Q: The target is a bacteriophage CI repressor helix-turn-helix domain protein from Stappiaceae, with this sequence: MARLATFFRKRYPTGTAAQVADDLGVSLRTVEGWLGSTPSAPRAAHLVTAIWVYGPEFLSVLLPETPGWLSEAARNAQREKALQDIAELQRMLDQ

The starting design is an 89-residue minibinder: SEEELKEYVSATKKVFIEFAGLSDEDASVIAEGAGLLAYKKANGEVGGLDELQKRLVKIVDKLESSDDLSEEEREELHRQIREVIKEAS

A model of the two together, with the target as the first chain:
């Protein structure tokens, strides 16, 4: 459970629950339950969605060890997201 | 590759067992579907995957939502997951 919260907080340092709820199409209360001091276990359906939305990075953070290929895929996904974030920031600045 | 897909499915199965507490049988079948779809998305495949993903989520929700599923009902849901896998392949 700590690894799940670590992933979400690393990805969204502020507004964590609201942004995750939006990403996954679940209620804010549901995500708050995952992030709470006595965390709720996620449902499998929510994990299926998270794996789809977040990709290999999600698996690599949740599991203590992953095969080298999967770790590399996770790093590539992080790089791609960073580039997308930069492009979005540029578009906002050019408005 | 086929090796990369197997690793993705294996990692996915571990997540279902550890975080959602699924049985080995349920986790295995679900992970084959969830892992395949996520793997294809990660490799840039498009066209119909969103619909298959939505179907998979609904099936998994049914599997998880009822403690009184008969063995027959559970196997039917597994069959439905395997149909998603077939359509994605």
């Amino acid at each position: 459970m700590a690894r799940l919260a670590t992933f979400f907080r690393k990805r969204y340092p502020t507004g964590t629950a609201a942004q995750v709820a939006d990403d996954l199409g679940v209620s804010l209360r549901t995500v708050e339950g995952w992030l709470g001091s006595t965390p709720s276990a996620p449902r499998a359906a929510h994990l299926v969605t998270a794996i789809w939305v977040y990709g290999p990075e999600f698996l690599s953070v949740l599991l203590p060890e992953t095969p080298g290929w999967l770790s590399e895929a996770a790093r590539n996904a992080q790089r791609e997201k960073a580039l997308q974030d930069i492009a979005e920031l540029q578009r906002m600045l050019d408005q | 590759s086929e090796e990369e897909l197997k690793e993705y499915v294996s990692a996915t199965k571990k997540v279902f067992i550890e975080f959602a507490g699924l049985s080995d049988e349920d986790a295995s079948v679900i992970a084959e579907g969830a892992g395949l779809l996520a793997y294809k998305k990660a490799n840039g495949e498009v066209g119909g995957l969103d619909e298959l993903q939505k179907r998979l989520v609904k099936i998994v929700d049914k599997l998880e939502s009822s403690d009184d599923l008969s063995e027959e009902e559970r196997e039917e849901l597994h069959r439905q997951i395997r149909e998603v896998i077939k359509e994605a392949s």

How does it sit on the target?

A: It uses three helices. Helix 1 lays Y8, V15, F16 and F19 across a hydrophobic surface that includes target L47, I51, L59, L62 and W69. Helix 2 meets target V48, I51 and W52, and helix 3 runs from target W52 to target R43, where the binder's D61, E64 and S65 make polar contacts. All structures and outcomes here are computed rather than measured, so real binding may differ.

Q: The first step is I30L/E64D. What happens?

A: I30, in helix 2, grazes target V48. E64, in helix 3, rests on target R43 and A44 and hydrogen-bonds to the backbone of A44 and A45. Predicted binding is about the same, so the parent sequence, meaning the best design so far, stays as it is. L30 sits more fully on target V48, and D64 keeps the backbone bonds and adds one with target R43. However, D61 and S65 lose their polar links to that arginine, so gains and losses may cancel.

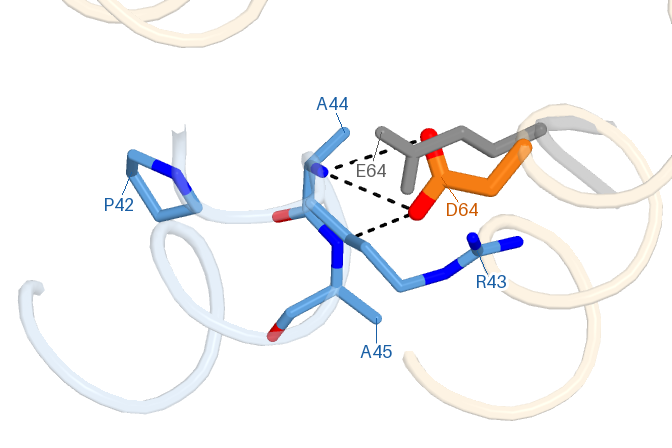
Close-up of E64D, with the old side chain in gray, the new one in orange, and target P42, R43, A44 and A45 in blue. Here and below, any dashes link polar atoms that lie close in one sampled model; some don't hold up in repeat predictions, and the text doesn't count them.

Q: What about V15S?

A: V15, in helix 1, nestles among target L47, L62 and L63. The variant is a poorer predicted binder and is set aside. Serine only brushes the surrounding residues, and is probably too small and polar for this leucine-rich patch.

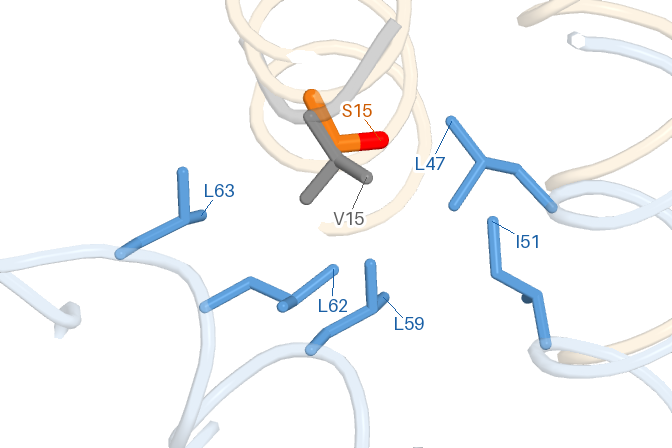
V15S amid target L47, I51, L59, L62 and L63.

Q: And F16V/K41L?

A: F16 lies against target L47, V48 and I51. K41, in helix 2, leans on target W52 and hydrogen-bonds to its backbone. Predicted affinity hardly changes, and neither edit is kept. V16 scarcely reaches target A44 and L47, while L41 touches target W52 without the bond. The binder's A11 and V15 pick up target L59, and T12 picks up target I51, which may make up for the missing ring.

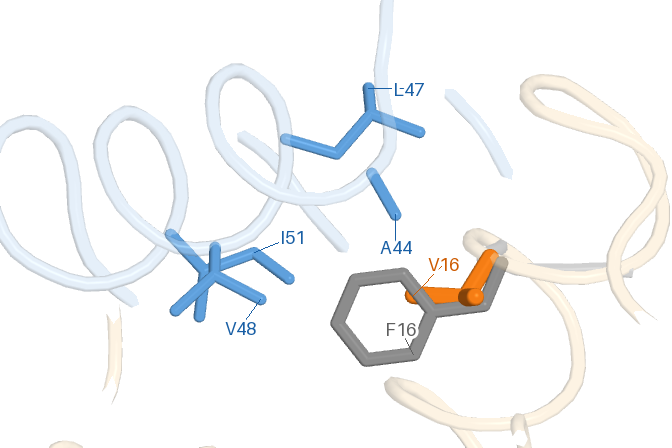
F16V beside target A44, L47, V48 and I51.

Q: What does Q53M do?

A: Q53, in helix 3, contacts target W52 and hydrogen-bonds to the backbone of target V48. Predicted binding is similar, and the parent sequence stands. Methionine lies against both residues, and E64 gains a salt bridge to target R43. Nonpolar contact seems able to stand in for the hydrogen bond.

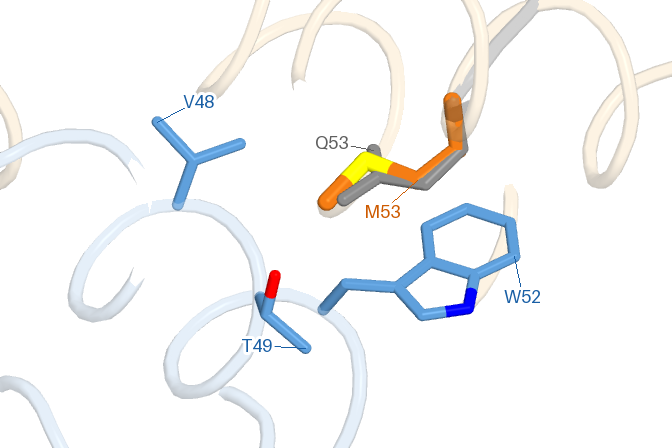
Q53M with target V48, T49 and W52.

Q: How does E64D fare alone?

A: E64 again starts out against target R43 and A44, bonded to the backbone of A44 and A45. Predicted affinity stays level, so glutamate remains. The shorter aspartate holds only target A44, through packing and a backbone hydrogen bond. Either acid appears adequate at the start of this target helix, where backbone NH groups are typically free.

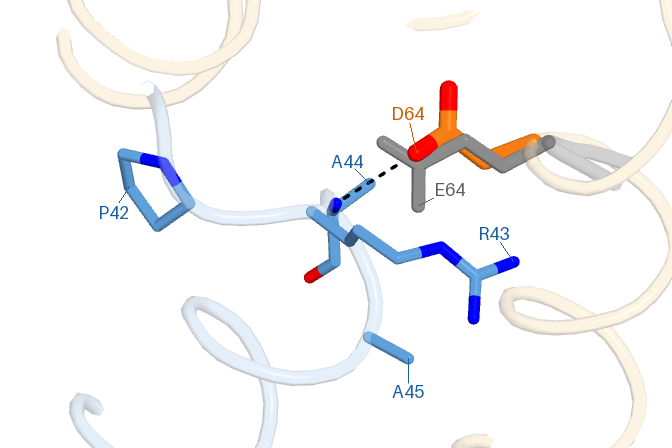
E64D next to target P42, R43, A44 and A45.

Q: What comes of E7Q?

A: E7, in helix 1, touches target P67. The variant is a comparable predicted binder and is not adopted. Glutamine keeps that contact and adds packing and a hydrogen bond with target W69, which apparently count for little here.

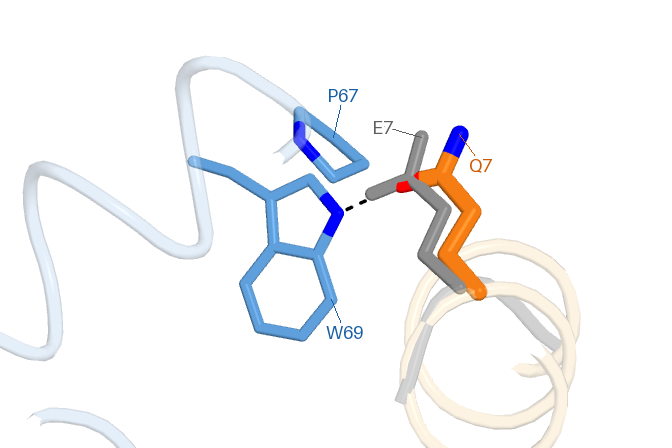
E7Q near target P67 and W69.

Q: The next step is A20F/K41I. How does it go?

A: A20, at the end of helix 1, sits on target A44, and K41 has its contact and backbone bond with target W52. Predicted binding is far weaker, and both edits are dropped. F20 spreads over target P42, R43, A44 and L47, while V15 and F16 lose target L47. I41 touches target W52 without the bond. The bulky ring may push its neighbours off their patch, since the earlier variant with leucine at 41 holds level, but neither edit is isolated.

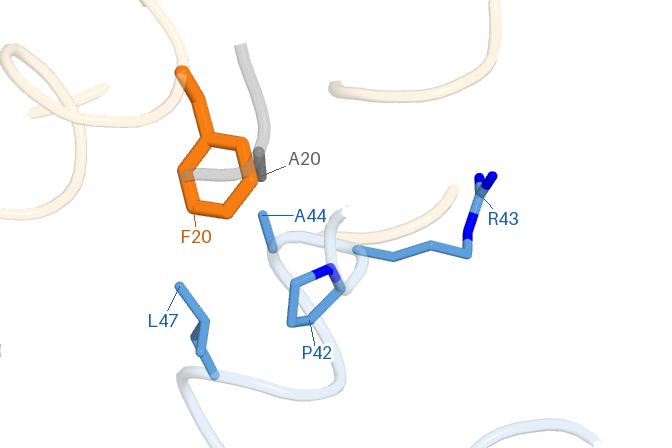
A20F with target P42, R43, A44 and L47.

Q: What about E4Q?

A: E4, near the start of helix 1, lies against target W69 and hydrogen-bonds to it. Predicted affinity increases, and E4Q enters the parent sequence. Glutamine keeps the packing but not the bond, and V57 slips away from target V48. The contacts don't explain the gain, though removing a charge beside the tryptophan might contribute.

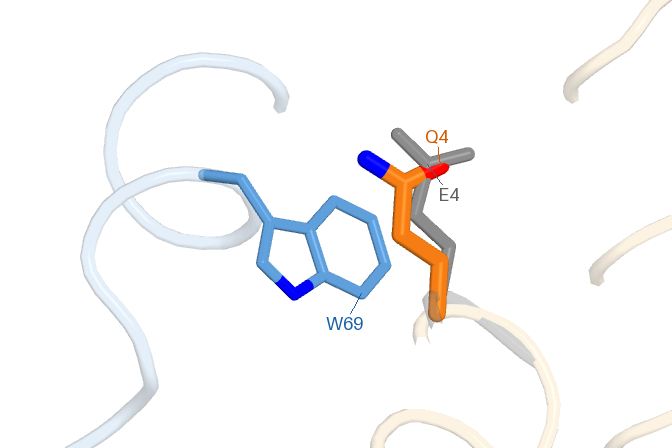
E4Q beside target W69.

Q: And A38S?

A: A38, in helix 2, rests on target I51. The variant is a better predicted binder, so A38S is carried forward with E4Q. Serine keeps the contact and hydrogen-bonds to the backbone of target I51, while F16 gains target A44 and A42 gains target P56. The hydroxyl probably satisfies a backbone group while adding little bulk.

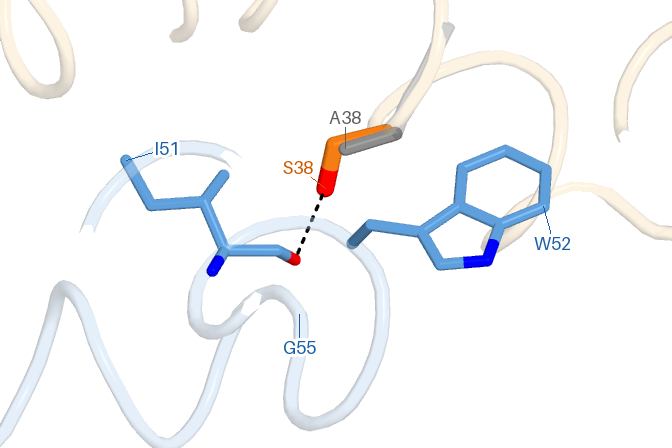
A38S with target I51, W52 and G55.

Q: What happens with F19I/A34F?

A: F19, in helix 1, covers target M1, L4 and L62, and A34, in helix 2, meets target V48. Predicted affinity decreases sharply, and the pair is discarded. I19 contacts target P42 and L47 instead, and F34 presses on target V48, I51 and W52. Along helix 1, E7, Y8 and V15 lose target P67, P56 and L47, respectively. Losing the ring at 19, crowding at 34, or both could be shifting the binder.

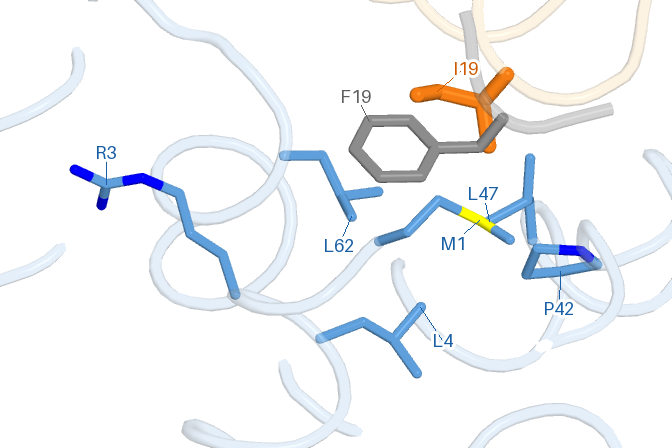
F19I among target M1, R3, L4, P42, L47 and L62.

Q: How about Q4V/V57N?

A: Q4 lies on target W69, while V57, in helix 3, only skims target A45, V48 and T49. This is a much poorer predicted binder, so the parent sequence is retained. V4 still touches the tryptophan, and N57 hydrogen-bonds to target T49 and the backbone of A45. Yet E7, Y8 and F19 lose target P67, L70 and L4, respectively. A loosened helix 1 may outweigh the new bonds, though the loss can't be assigned to either edit.

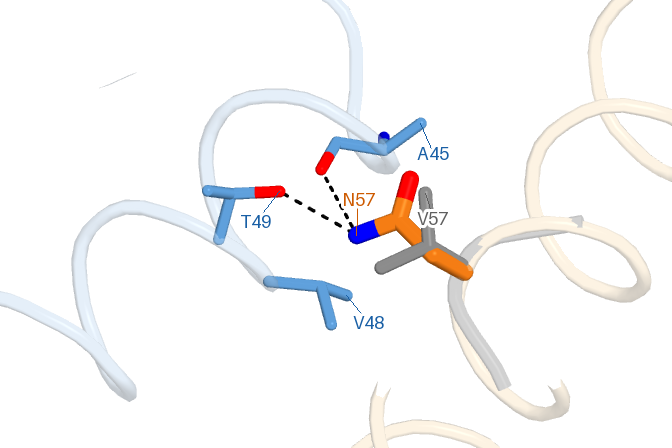
V57N facing target A45, V48 and T49.

Q: What does F19Y/A42S do?

A: F19 contacts target M1, L4 and L62, and A42, in helix 2, touches target P56. Predicted binding is stronger, and both edits join the parent sequence. Tyrosine preserves the ring's contacts and adds a hydrogen bond to the backbone of target L62, while S42 stays on target P56. The new bond is a plausible cause, but the edits are not separated.

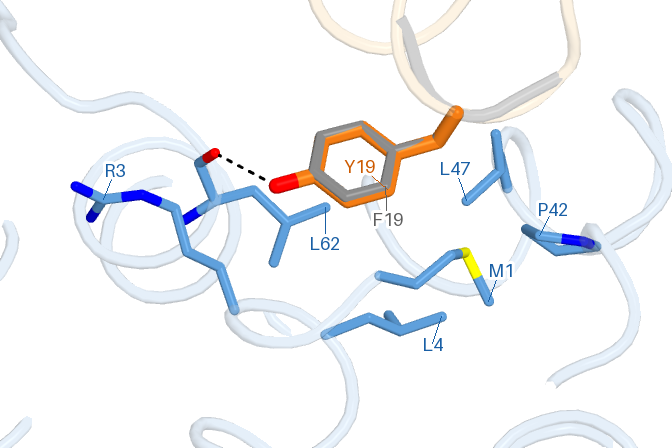
F19Y among target M1, R3, L4, P42, L47 and L62.

Q: And E7P?

A: In the current parent sequence, E7 touches target P67 and W69 and hydrogen-bonds to the latter. Predicted affinity decreases, so E7 stays. Proline keeps only the packing with target W69, and K14, Y19 and Y39 lose target L63, L4 and W69, respectively. Lacking a backbone NH, proline probably distorts helix 1.

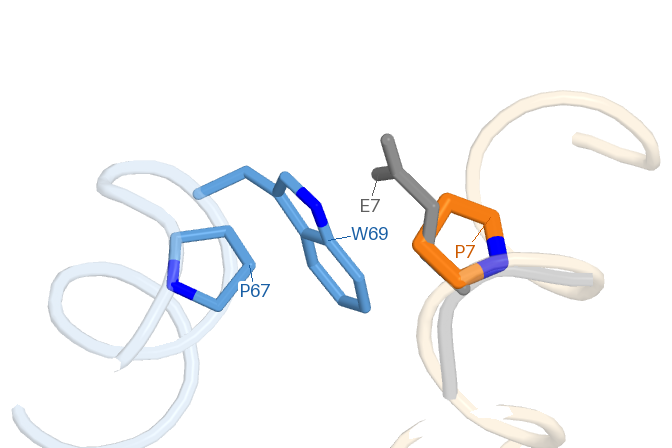
E7P near target P67 and W69.

Q: What follows from Q53A/D61S?

A: Both are in helix 3. Q53 meets target W52 and bonds to the backbone of target V48, and D61 forms a salt bridge with target R43. Predicted binding is essentially unchanged, and the edits are not kept. A53 still touches the tryptophan, S61 is only just within reach of target R43 and A45, and V57 regains target V48. Both polar links are gone, which suggests neither is essential.

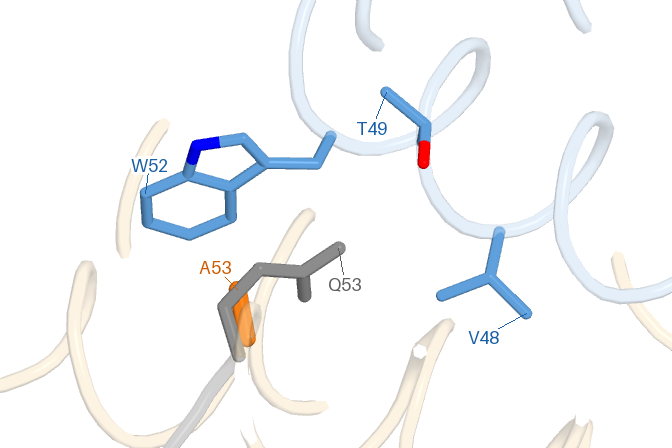
Q53A with target V48, T49 and W52.

Q: How does V57M fare?

A: V57 makes only glancing contact with target A45, V48 and T49. The variant is a similar predicted binder, so valine remains. Methionine settles against target A45, a small surface that probably offers little extra.

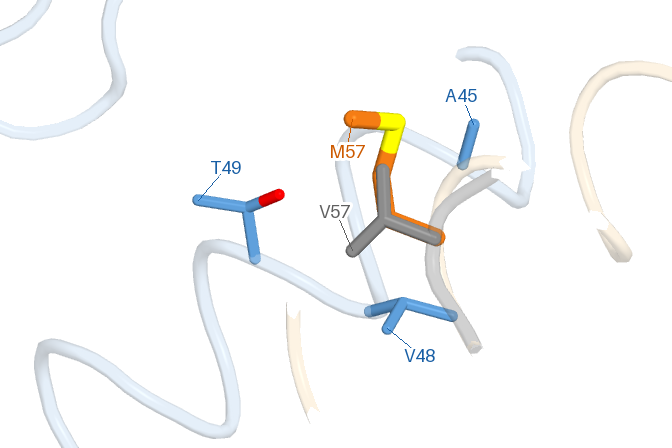
V57M facing target A45, V48 and T49.

Q: What about K41D?

A: K41 lies along target W52 and hydrogen-bonds to its backbone. Predicted affinity holds about steady, and the parent sequence is unchanged. Aspartate keeps the contact without the bond, and V57 returns to target V48. Neither the bond nor the positive charge seems necessary.

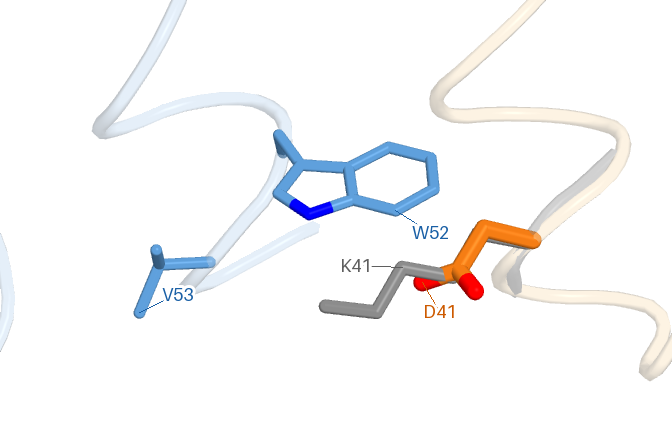
K41D beside target W52 and V53.

Q: Which design is best overall?

A: It is the one carrying E4Q/F19Y/A38S/A42S: SEEQLKEYVSATKKVFIEYAGLSDEDASVIAEGAGLLSYKKSNGEVGGLDELQKRLVKIVDKLESSDDLSEEEREELHRQIREVIKEAS

Its predicted binding is far stronger than the starting design's, and its interface is modelled with confidence.

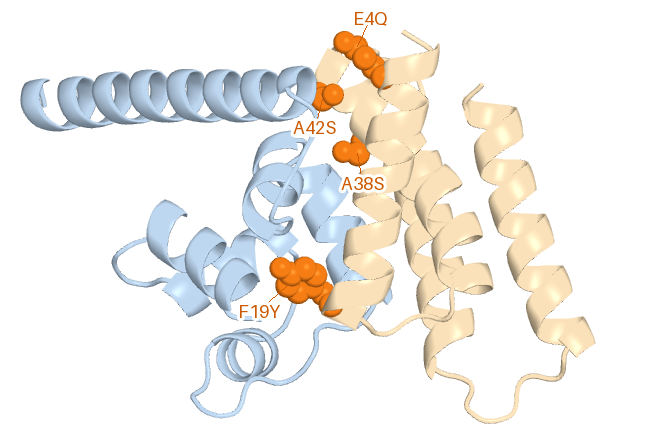
The whole final complex, with the target in pale blue, the binder in pale orange and the side chains changed by E4Q/F19Y/A38S/A42S as orange spheres.

Q: So what does this target want from a binder?

A: The predictions favor a well-seated helix 1, with Y8, V15, F16 and an aromatic ring at 19 covering the hydrophobic surface around target L47, L59, L62 and W69. Position 15 does better with valine than serine, while 16 accepts a smaller hydrophobic residue, at least alongside K41L. Glutamine is preferred to glutamate at 4. The predictions also favor hydroxyls that reach the target backbone while preserving existing packing: serine at 38, and probably tyrosine at 19, seen only together with serine at 42.

Positions 41, 53 and 61, facing target W52 and R43, are more permissive, and 64 takes either acid. The things to avoid are proline at 7, a small polar residue at 15 and, judging only from paired edits, bulky rings at 20 or 34, loss of the ring at 19, and Q4V/V57N. New contacts elsewhere do not appear to pay in predicted affinity when helix 1 loses its hold on the hydrophobic surface.